# A helical minibinder against ZapA

Target, cell division protein ZapA from Bacillales: MKSSLCSVAGNGGAVVSEEKNRLTVSIYGKNYTIVGDESPEYMRTLAGYVDEVMHRVGQGNTRLDTSKLAILTALNIANDYFRLRQKYEELENKLKNGKNRS

Starting minibinder, 83 residues: SSSSSSLDEIDRMFFTAITILITIAIDDFNDNGGEDDEEEKRELIRMIRKMIEAVKKSDSISPENKREAVKTLEELLEELESS

In silico complex, binder last:
Amino acid sequence: MKSSLCSVAGNGGAVVSEEKNRLTVSIYGKNYTIVGDESPEYMRTLAGYVDEVMHRVGQGNTRLDTSKLAILTALNIANDYFRLRQKYEELENKLKNGKNRS
Amino acid sequence: SSSSSSLDEIDRMFFTAITILITIAIDDFNDNGGEDDEEEKRELIRMIRKMIEAVKKSDSISPENKREAVKTLEELLEELESS
Repeated sequence: MKSSLCSVAGNGGAVVSEEKNRLTVSIYGKNYTIVGDESPEYMRTLAGYVDEVMHRVGQGNTRLDTSKLAILTALNIANDYFRLRQKYEELENKLKNGKNRS
Repeated sequence: SSSSSSLDEIDRMFFTAITILITIAIDDFNDNGGEDDEEEKRELIRMIRKMIEAVKKSDSISPENKREAVKTLEELLEELESS
């Protein structure tokens, strides 16, 4: 089974993979080619999510260059992910132990 | 029957999104002559390393997805360090 994680290329690059999906997306005003085993719909949805969060974070930080904006966006997404993982583990513990009140 | 894990999909979504964002940051850093911006480069390296450590410490991520995410992040980190 091939890697499930995407690789991102800025421009050009020779196509070397055999049967991978390729999708060119626009993220924060620049085009990227995403190559991976995931469906085009999945990759497009994820790129749209990344773009949406970058624009939201950028509205509050209009003087950040794109490099710093991307990092700040990654921190925001990581924070949301961490909170989601914590909530999921708490819920899983409740279901596993019944409706334990302690 | 073992239904597909929603948590596994969320983990993959997260790591793919983070990989995309870190690649964007590195691409922009390199495009703007960032090879000579030592301070920004060190901050970027520091943040990527913190994400790698967070992934390694997670007990909820499948071993295969964890291994793949760490490998991808480490490859990006090595490219940044050698640039």

The site was mostly helical, with a hydrophobic middle that included target Leu46, Val50, Met54, Ile71, Ala74 and Ile77. Target Tyr81 and Arg85 lay at one end, and Lys30, Tyr32 and the stretch from Asp65 to Lys68 at the other. Binder helix 1 spanned the site, helix 2 lay against target Ile71 and Leu75, and helix 3 met the target's N-terminal segment.

All structures and changes in binding described here came from computation, not from measurement. Each candidate was made from and compared with the parent sequence, meaning the best design up to that point.

## The flanks of the interface

The first candidate carried D28E in helix 1, where Asp28 had rested against target Thr66 and Ser67 and hydrogen-bonded to the Ser67 backbone. The edit was predicted to be neutral and was not kept. Glu28 gave up the backbone bond but reached target Lys30 for a salt bridge and Tyr32 for a hydrogen bond. Binder Asp31 lost its own bridge to Lys30, so gains and losses may have cancelled.

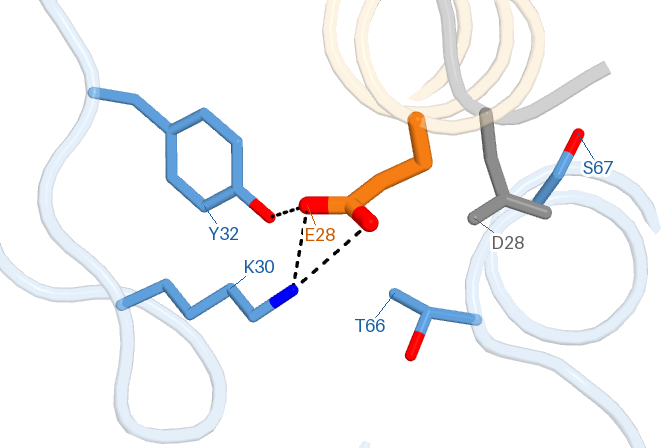
D28E, with the old side chain in gray, the new one in orange, and target Lys30, Tyr32, Thr66 and Ser67 in blue. Only one of the repeated predictions is pictured each time, with dashes for its possible hydrogen bonds; only those that persist from model to model count as bonds in the text.

M51Q/S60Q changed helix 2 and the following loop. Met51 had covered target Ala74 and Ala78, while Ser60 had hydrogen-bonded to target Glu89 and, through its backbone, to Arg85. This candidate ranked worse. Both glutamines only grazed the target, so the cost could have come from lost packing, lost hydrogen bonds or both.

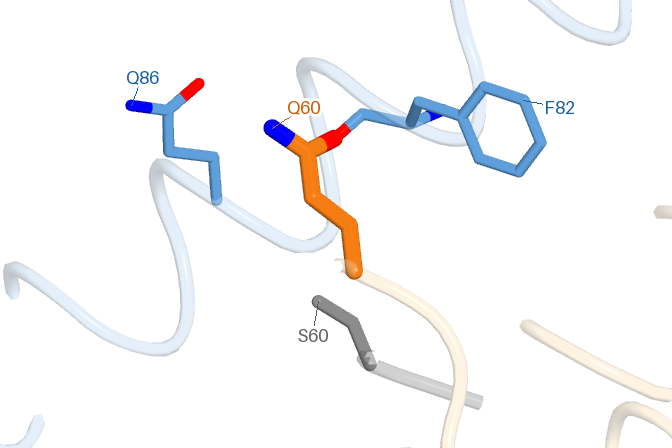
S60Q near target Phe82 and Gln86, with the old binder laid onto the new pose.

L7R replaced a leucine early in helix 1 that lay against target Arg85 and Tyr88. The candidate ranked level with the parent sequence, which was retained. Arg7 kept that packing and formed a salt bridge with target Glu92, a gain perhaps offset by repulsion from Arg85.

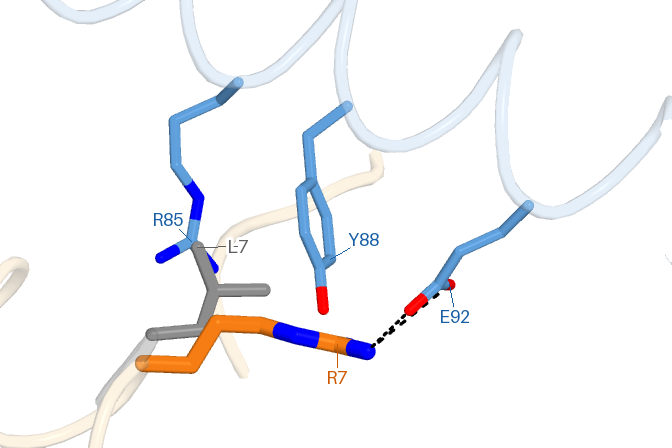
L7R beside target Arg85, Tyr88 and Glu92.

In helix 3, E68G removed a side chain that hydrogen-bonded to target Ser3 and touched Leu5. The edit was predicted to be tolerated, but was not carried forward. Gly68 made no lasting contact, suggesting that this hold on the target's N-terminus contributed little.

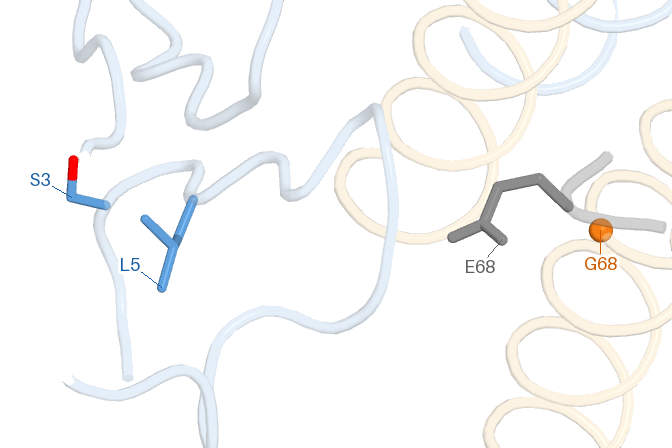
E68G with target Ser3 and Leu5.

## The hydrophobic face of helix 1

L21M altered a leucine seated among target Val50, Met54, Ala70, Thr73 and Ala74. The result was a poorer predicted binder. Met21 had the same neighbours, so its contacts did not explain the drop. Branched leucine may have fitted the hollow better than the more flexible methionine.

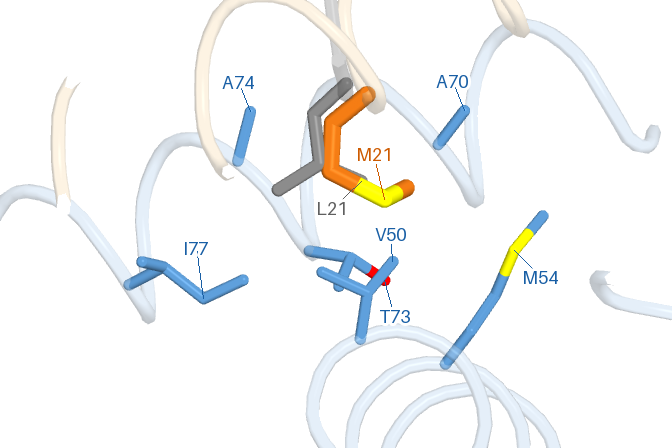
L21M among target Val50, Met54, Ala70, Thr73, Ala74 and Ile77.

I24V shortened a side chain that met target Ile27, Tyr32 and Ala70. It was predicted to be neutral, and the parent sequence kept isoleucine. Valine reached the same residues, so the extra carbon appeared dispensable.

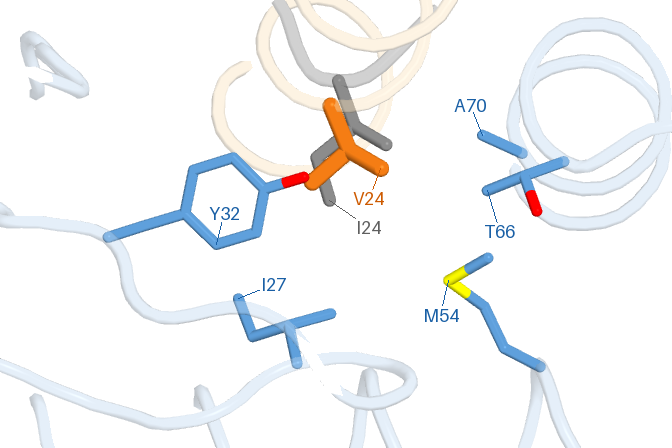
I24V facing target Ile27, Tyr32 and Ala70.

F14Y added a hydroxyl to a ring lying against target Ile77, Ala78 and Tyr81. This candidate was superior by the score and became the parent sequence. Tyr14 stayed on Ile77 and Tyr81, with no new hydrogen bond to account for the gain. Possibly a ring with a polar tip suited a partly exposed position.

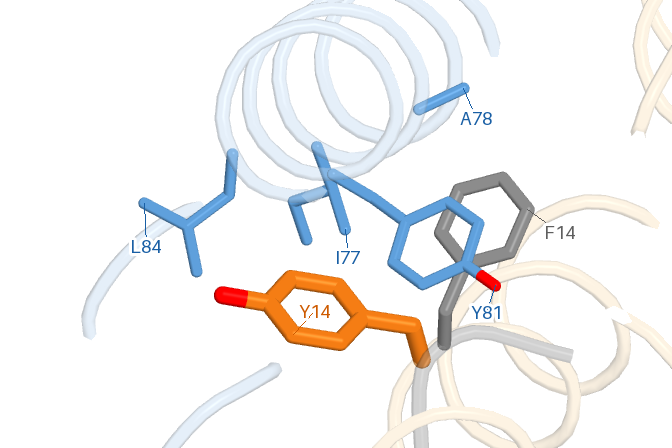
F14Y alongside target Ile77, Ala78, Tyr81 and Leu84.

Y14E/I20L replaced that tyrosine together with Ile20, which had touched target Val8. The pair was predicted to be deleterious. Glu14 hydrogen-bonded to target Tyr49 and still met Tyr81 but left Ile77, while Leu20 reached target Ile27, Leu46 and Val50 as well as Val8. Losing the aromatic ring may have outweighed the added packing, although neither edit was tried alone.

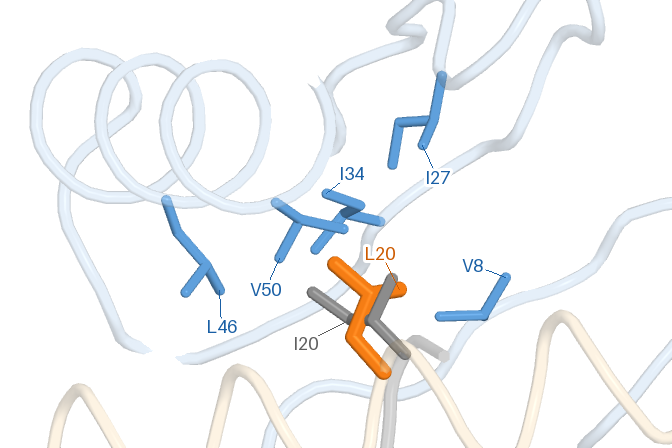
I20L with target Val8, Ile27, Ile34, Leu46 and Val50.

## Along helix 1, from target Ser67 to Tyr81

F29V changed a phenylalanine that only brushed target Ser67. The candidate ranked worse. Val29 was just as marginal at the interface, leaving no clear cause there; the ring may instead have supported the binder's own fold.

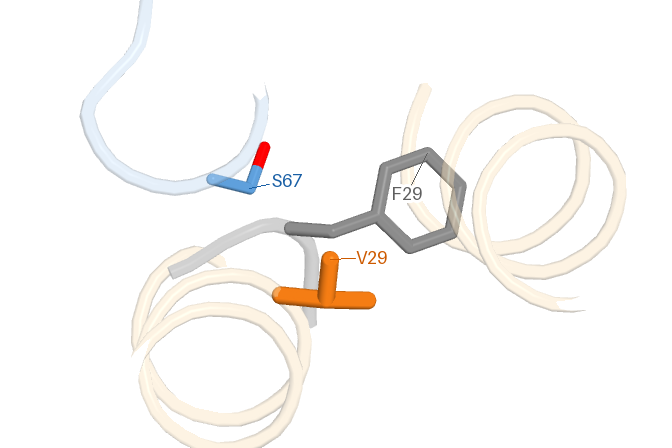
F29V near target Ser67.

Y14E/D28Y replaced the tyrosine on target Ile77 and Tyr81, along with an aspartate that now formed a salt bridge with target Lys30 in addition to its bond to the Ser67 backbone. The candidate was far inferior by the score. Glu14 retained both packing partners and hydrogen-bonded to the backbone of target Ala78, whereas Tyr28 leaned on target Lys30, Thr66 and Ser67 without either polar link. Losing those links plausibly added to the cost of removing the ring at position 14, but the effects could not be separated.

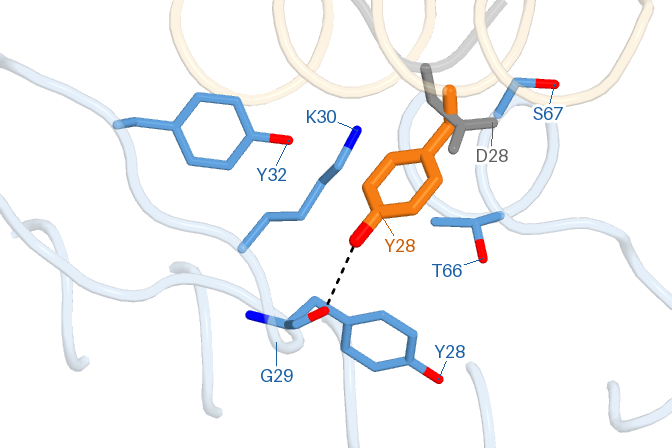
D28Y beside target Lys30, Tyr32, Thr66 and Ser67.

T19L altered a threonine in glancing contact with target Cys6. It gave a poorer predicted binder. Leu19 found no stable partner on the target, so the contacts offered little explanation, though the edit may have left hydrophobic surface exposed.

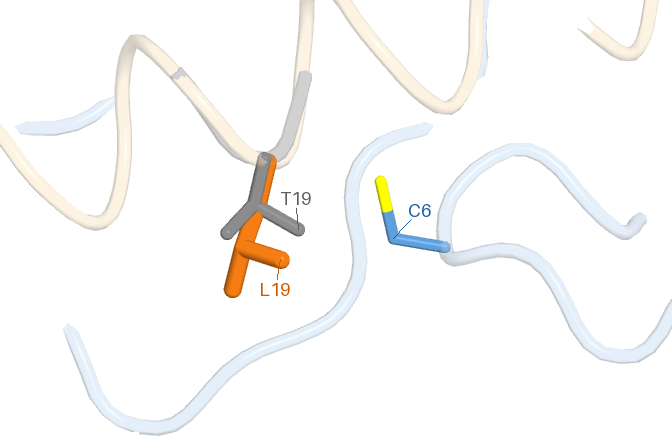
T19L with target Cys6.

I22M exchanged an isoleucine resting on target Ile71. The edit was predicted to be damaging. Met22 still met Ile71, and any explanation was tentative: as at position 21, a flexible chain may have fitted less snugly than a branched one.

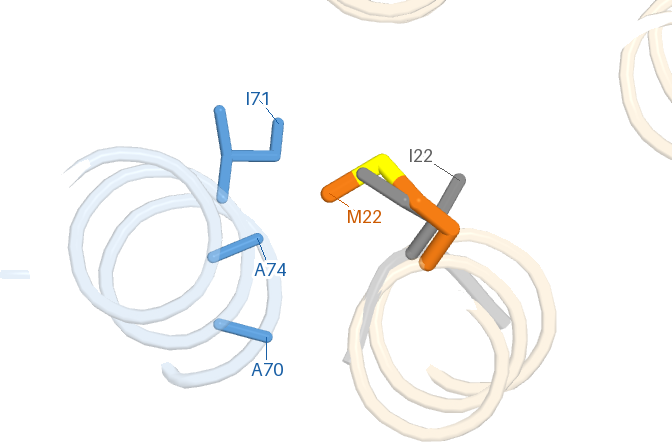
I22M next to target Ala70, Ile71 and Ala74.

F15T removed a ring that touched target Tyr81. The ranking was essentially unchanged, and the edit was not adopted. Thr15 had no persistent contact, but binder Ile10 moved against Tyr81 and binder Tyr14 against target Ala78, which may have compensated.

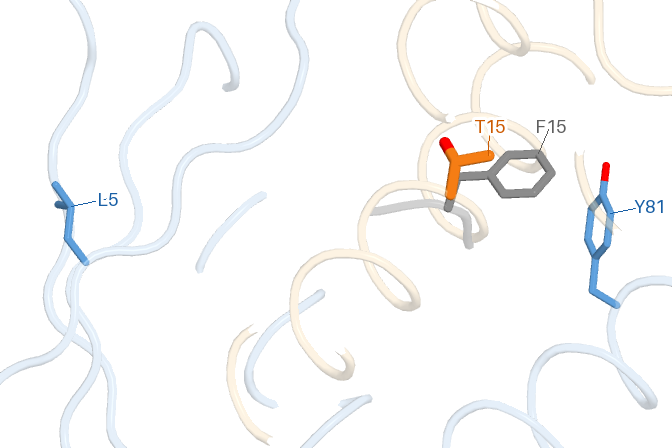
F15T with target Leu5 and Tyr81.

A17L/D28N enlarged an alanine that scarcely reached target Leu46 and Val50, and took the charge from the aspartate bonded to target Lys30 and the Ser67 backbone. The pair was predicted to be beneficial, and both edits entered the parent sequence. Leu17 settled against target Leu46 and Tyr49, while Asn28 hydrogen-bonded to target Lys30 and Tyr32 and stayed on Thr66 and Ser67. Binder Asn32 also gained a hydrogen bond to target Asp65. The filled hydrophobic space, the rearranged polar contacts or both could have been responsible.

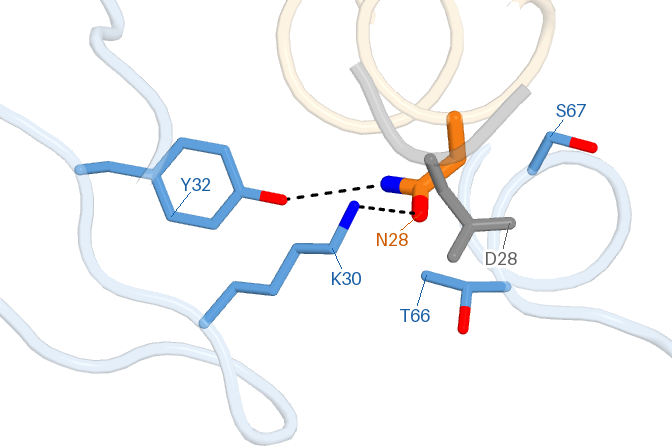
D28N among target Lys30, Tyr32, Thr66 and Ser67.

## Helix 2 and the polar contacts of helix 1

In helix 2, D37T replaced an aspartate that sat close to the likewise negative target Asp65. This candidate was a better predicted binder and became the parent sequence. Thr37 lay against target Lys68, and relief of the charge repulsion was a likely reason for the gain.

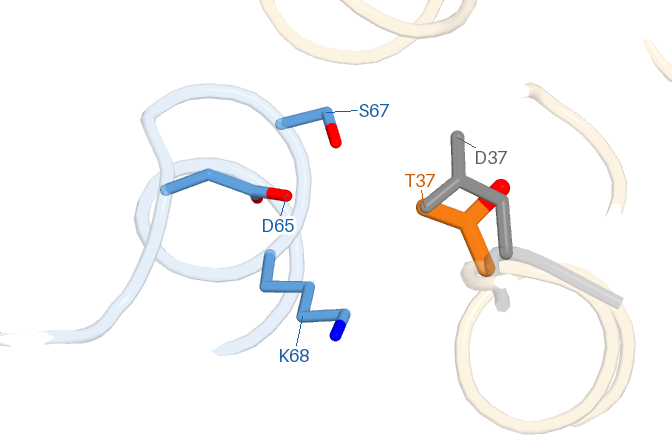
D37T near target Asp65, Ser67 and Lys68.

D11L changed a helix 1 aspartate that touched and hydrogen-bonded to target Tyr81 and formed a salt bridge with Arg85. The edit was predicted to be strongly deleterious. Leu11 remained against Tyr81 but could make neither polar interaction, and binder Leu7 and Phe15 lost contact with target Arg85 and Tyr81, respectively. The carboxylate seemed to anchor this end of the helix.

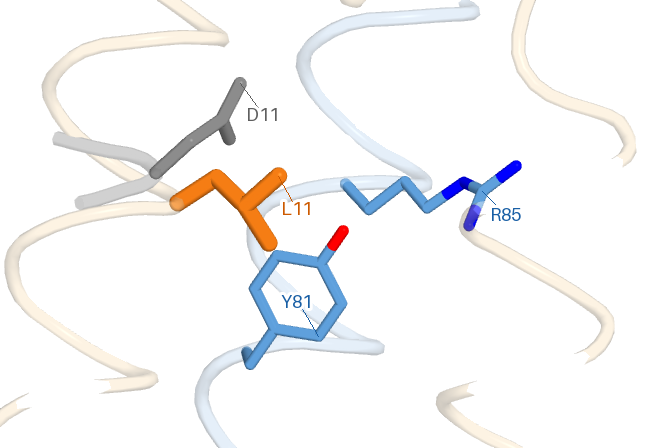
D11L facing target Tyr81 and Arg85.

L44F enlarged a helix 2 leucine that sat on target Ile71. The candidate ranked far worse. Phe44 still touched Ile71, and binder Glu40 lost its contact there, a small change for so large a drop. The rigid ring may have crowded a space suited to leucine.

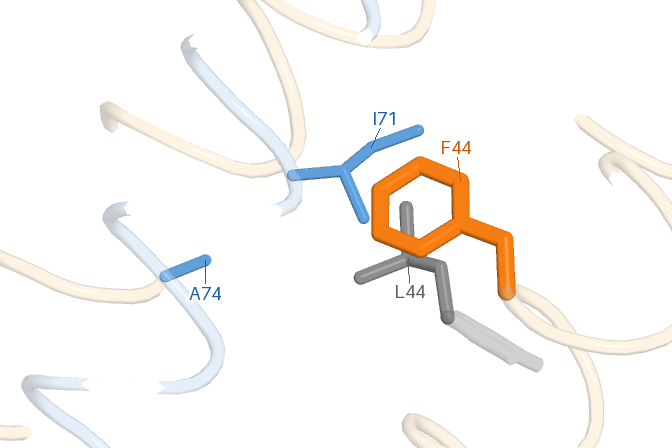
L44F beside target Ile71 and Ala74.

N28I replaced the helix 1 asparagine that hydrogen-bonded to target Lys30 and Tyr32. The result was a much poorer predicted binder. Ile28 stayed against target Thr66 and Ser67 but lost both bonds, and binder Ile18, Ile24 and Ala25 each lost some packing. Together with the earlier variants, this suggested that position 28 needed a modestly sized polar side chain able to bond to the target.

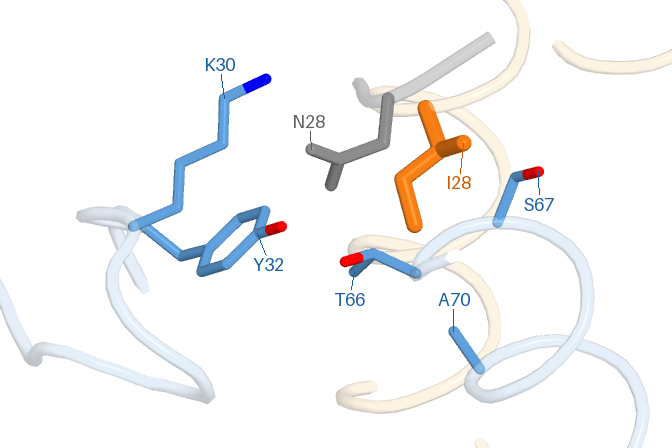
N28I with target Lys30, Tyr32, Thr66, Ser67 and Ala70.

## The whole interface

The best design carried F14Y/A17L/D28N/D37T. It ranked far better than the starting design, and its interface was predicted with confidence.

Final sequence: SSSSSSLDEIDRMYFTLITILITIAIDNFNDNGGEDTEEEKRELIRMIRKMIEAVKKSDSISPENKREAVKTLEELLEELESS

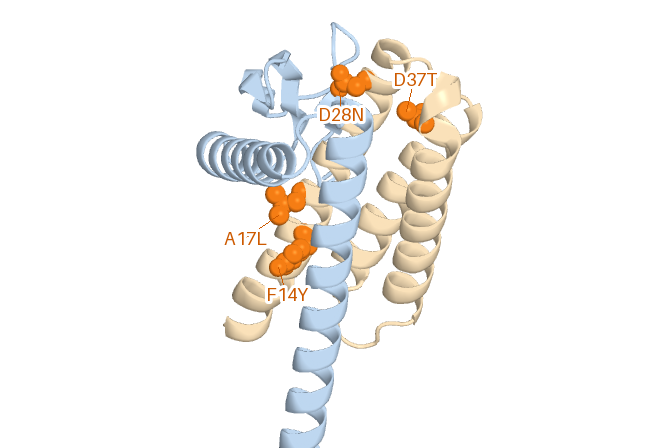
The final complex, with the target in pale blue, the binder in pale orange and the side chains that differ from the start as orange spheres.

In the middle of the site, the predictions favored branched aliphatic side chains: binder Leu21 among target Val50, Met54 and Ala74, and binder Ile22 and Leu44 near target Ile71. Either isoleucine or valine served at binder position 24. Tyrosine was preferred at position 14, against target Ile77 and Tyr81. Binder Leu17, on target Leu46 and Tyr49, was favored as part of a pair with Asn28.

At the ends of the site, the predictions favored matched polar groups: binder Asp11 against target Tyr81 and Arg85, and asparagine or an acidic residue at binder position 28 near target Lys30 and Tyr32. Uncharged threonine was preferred to aspartate at binder position 37, close to target Asp65. Binder positions 7, 15 and 68 tolerated the substitutions tried.

The changes most clearly to avoid, by these predictions, were hydrophobic replacements at binder positions 11 and 28 and an aromatic ring at 44. Also disfavored were methionine at 21 or 22, glutamines at 51 and 60 together, and both combinations containing Glu14. Leucine at 19 and valine at 29 ranked worse too, so a position with little target contact was not necessarily free to change.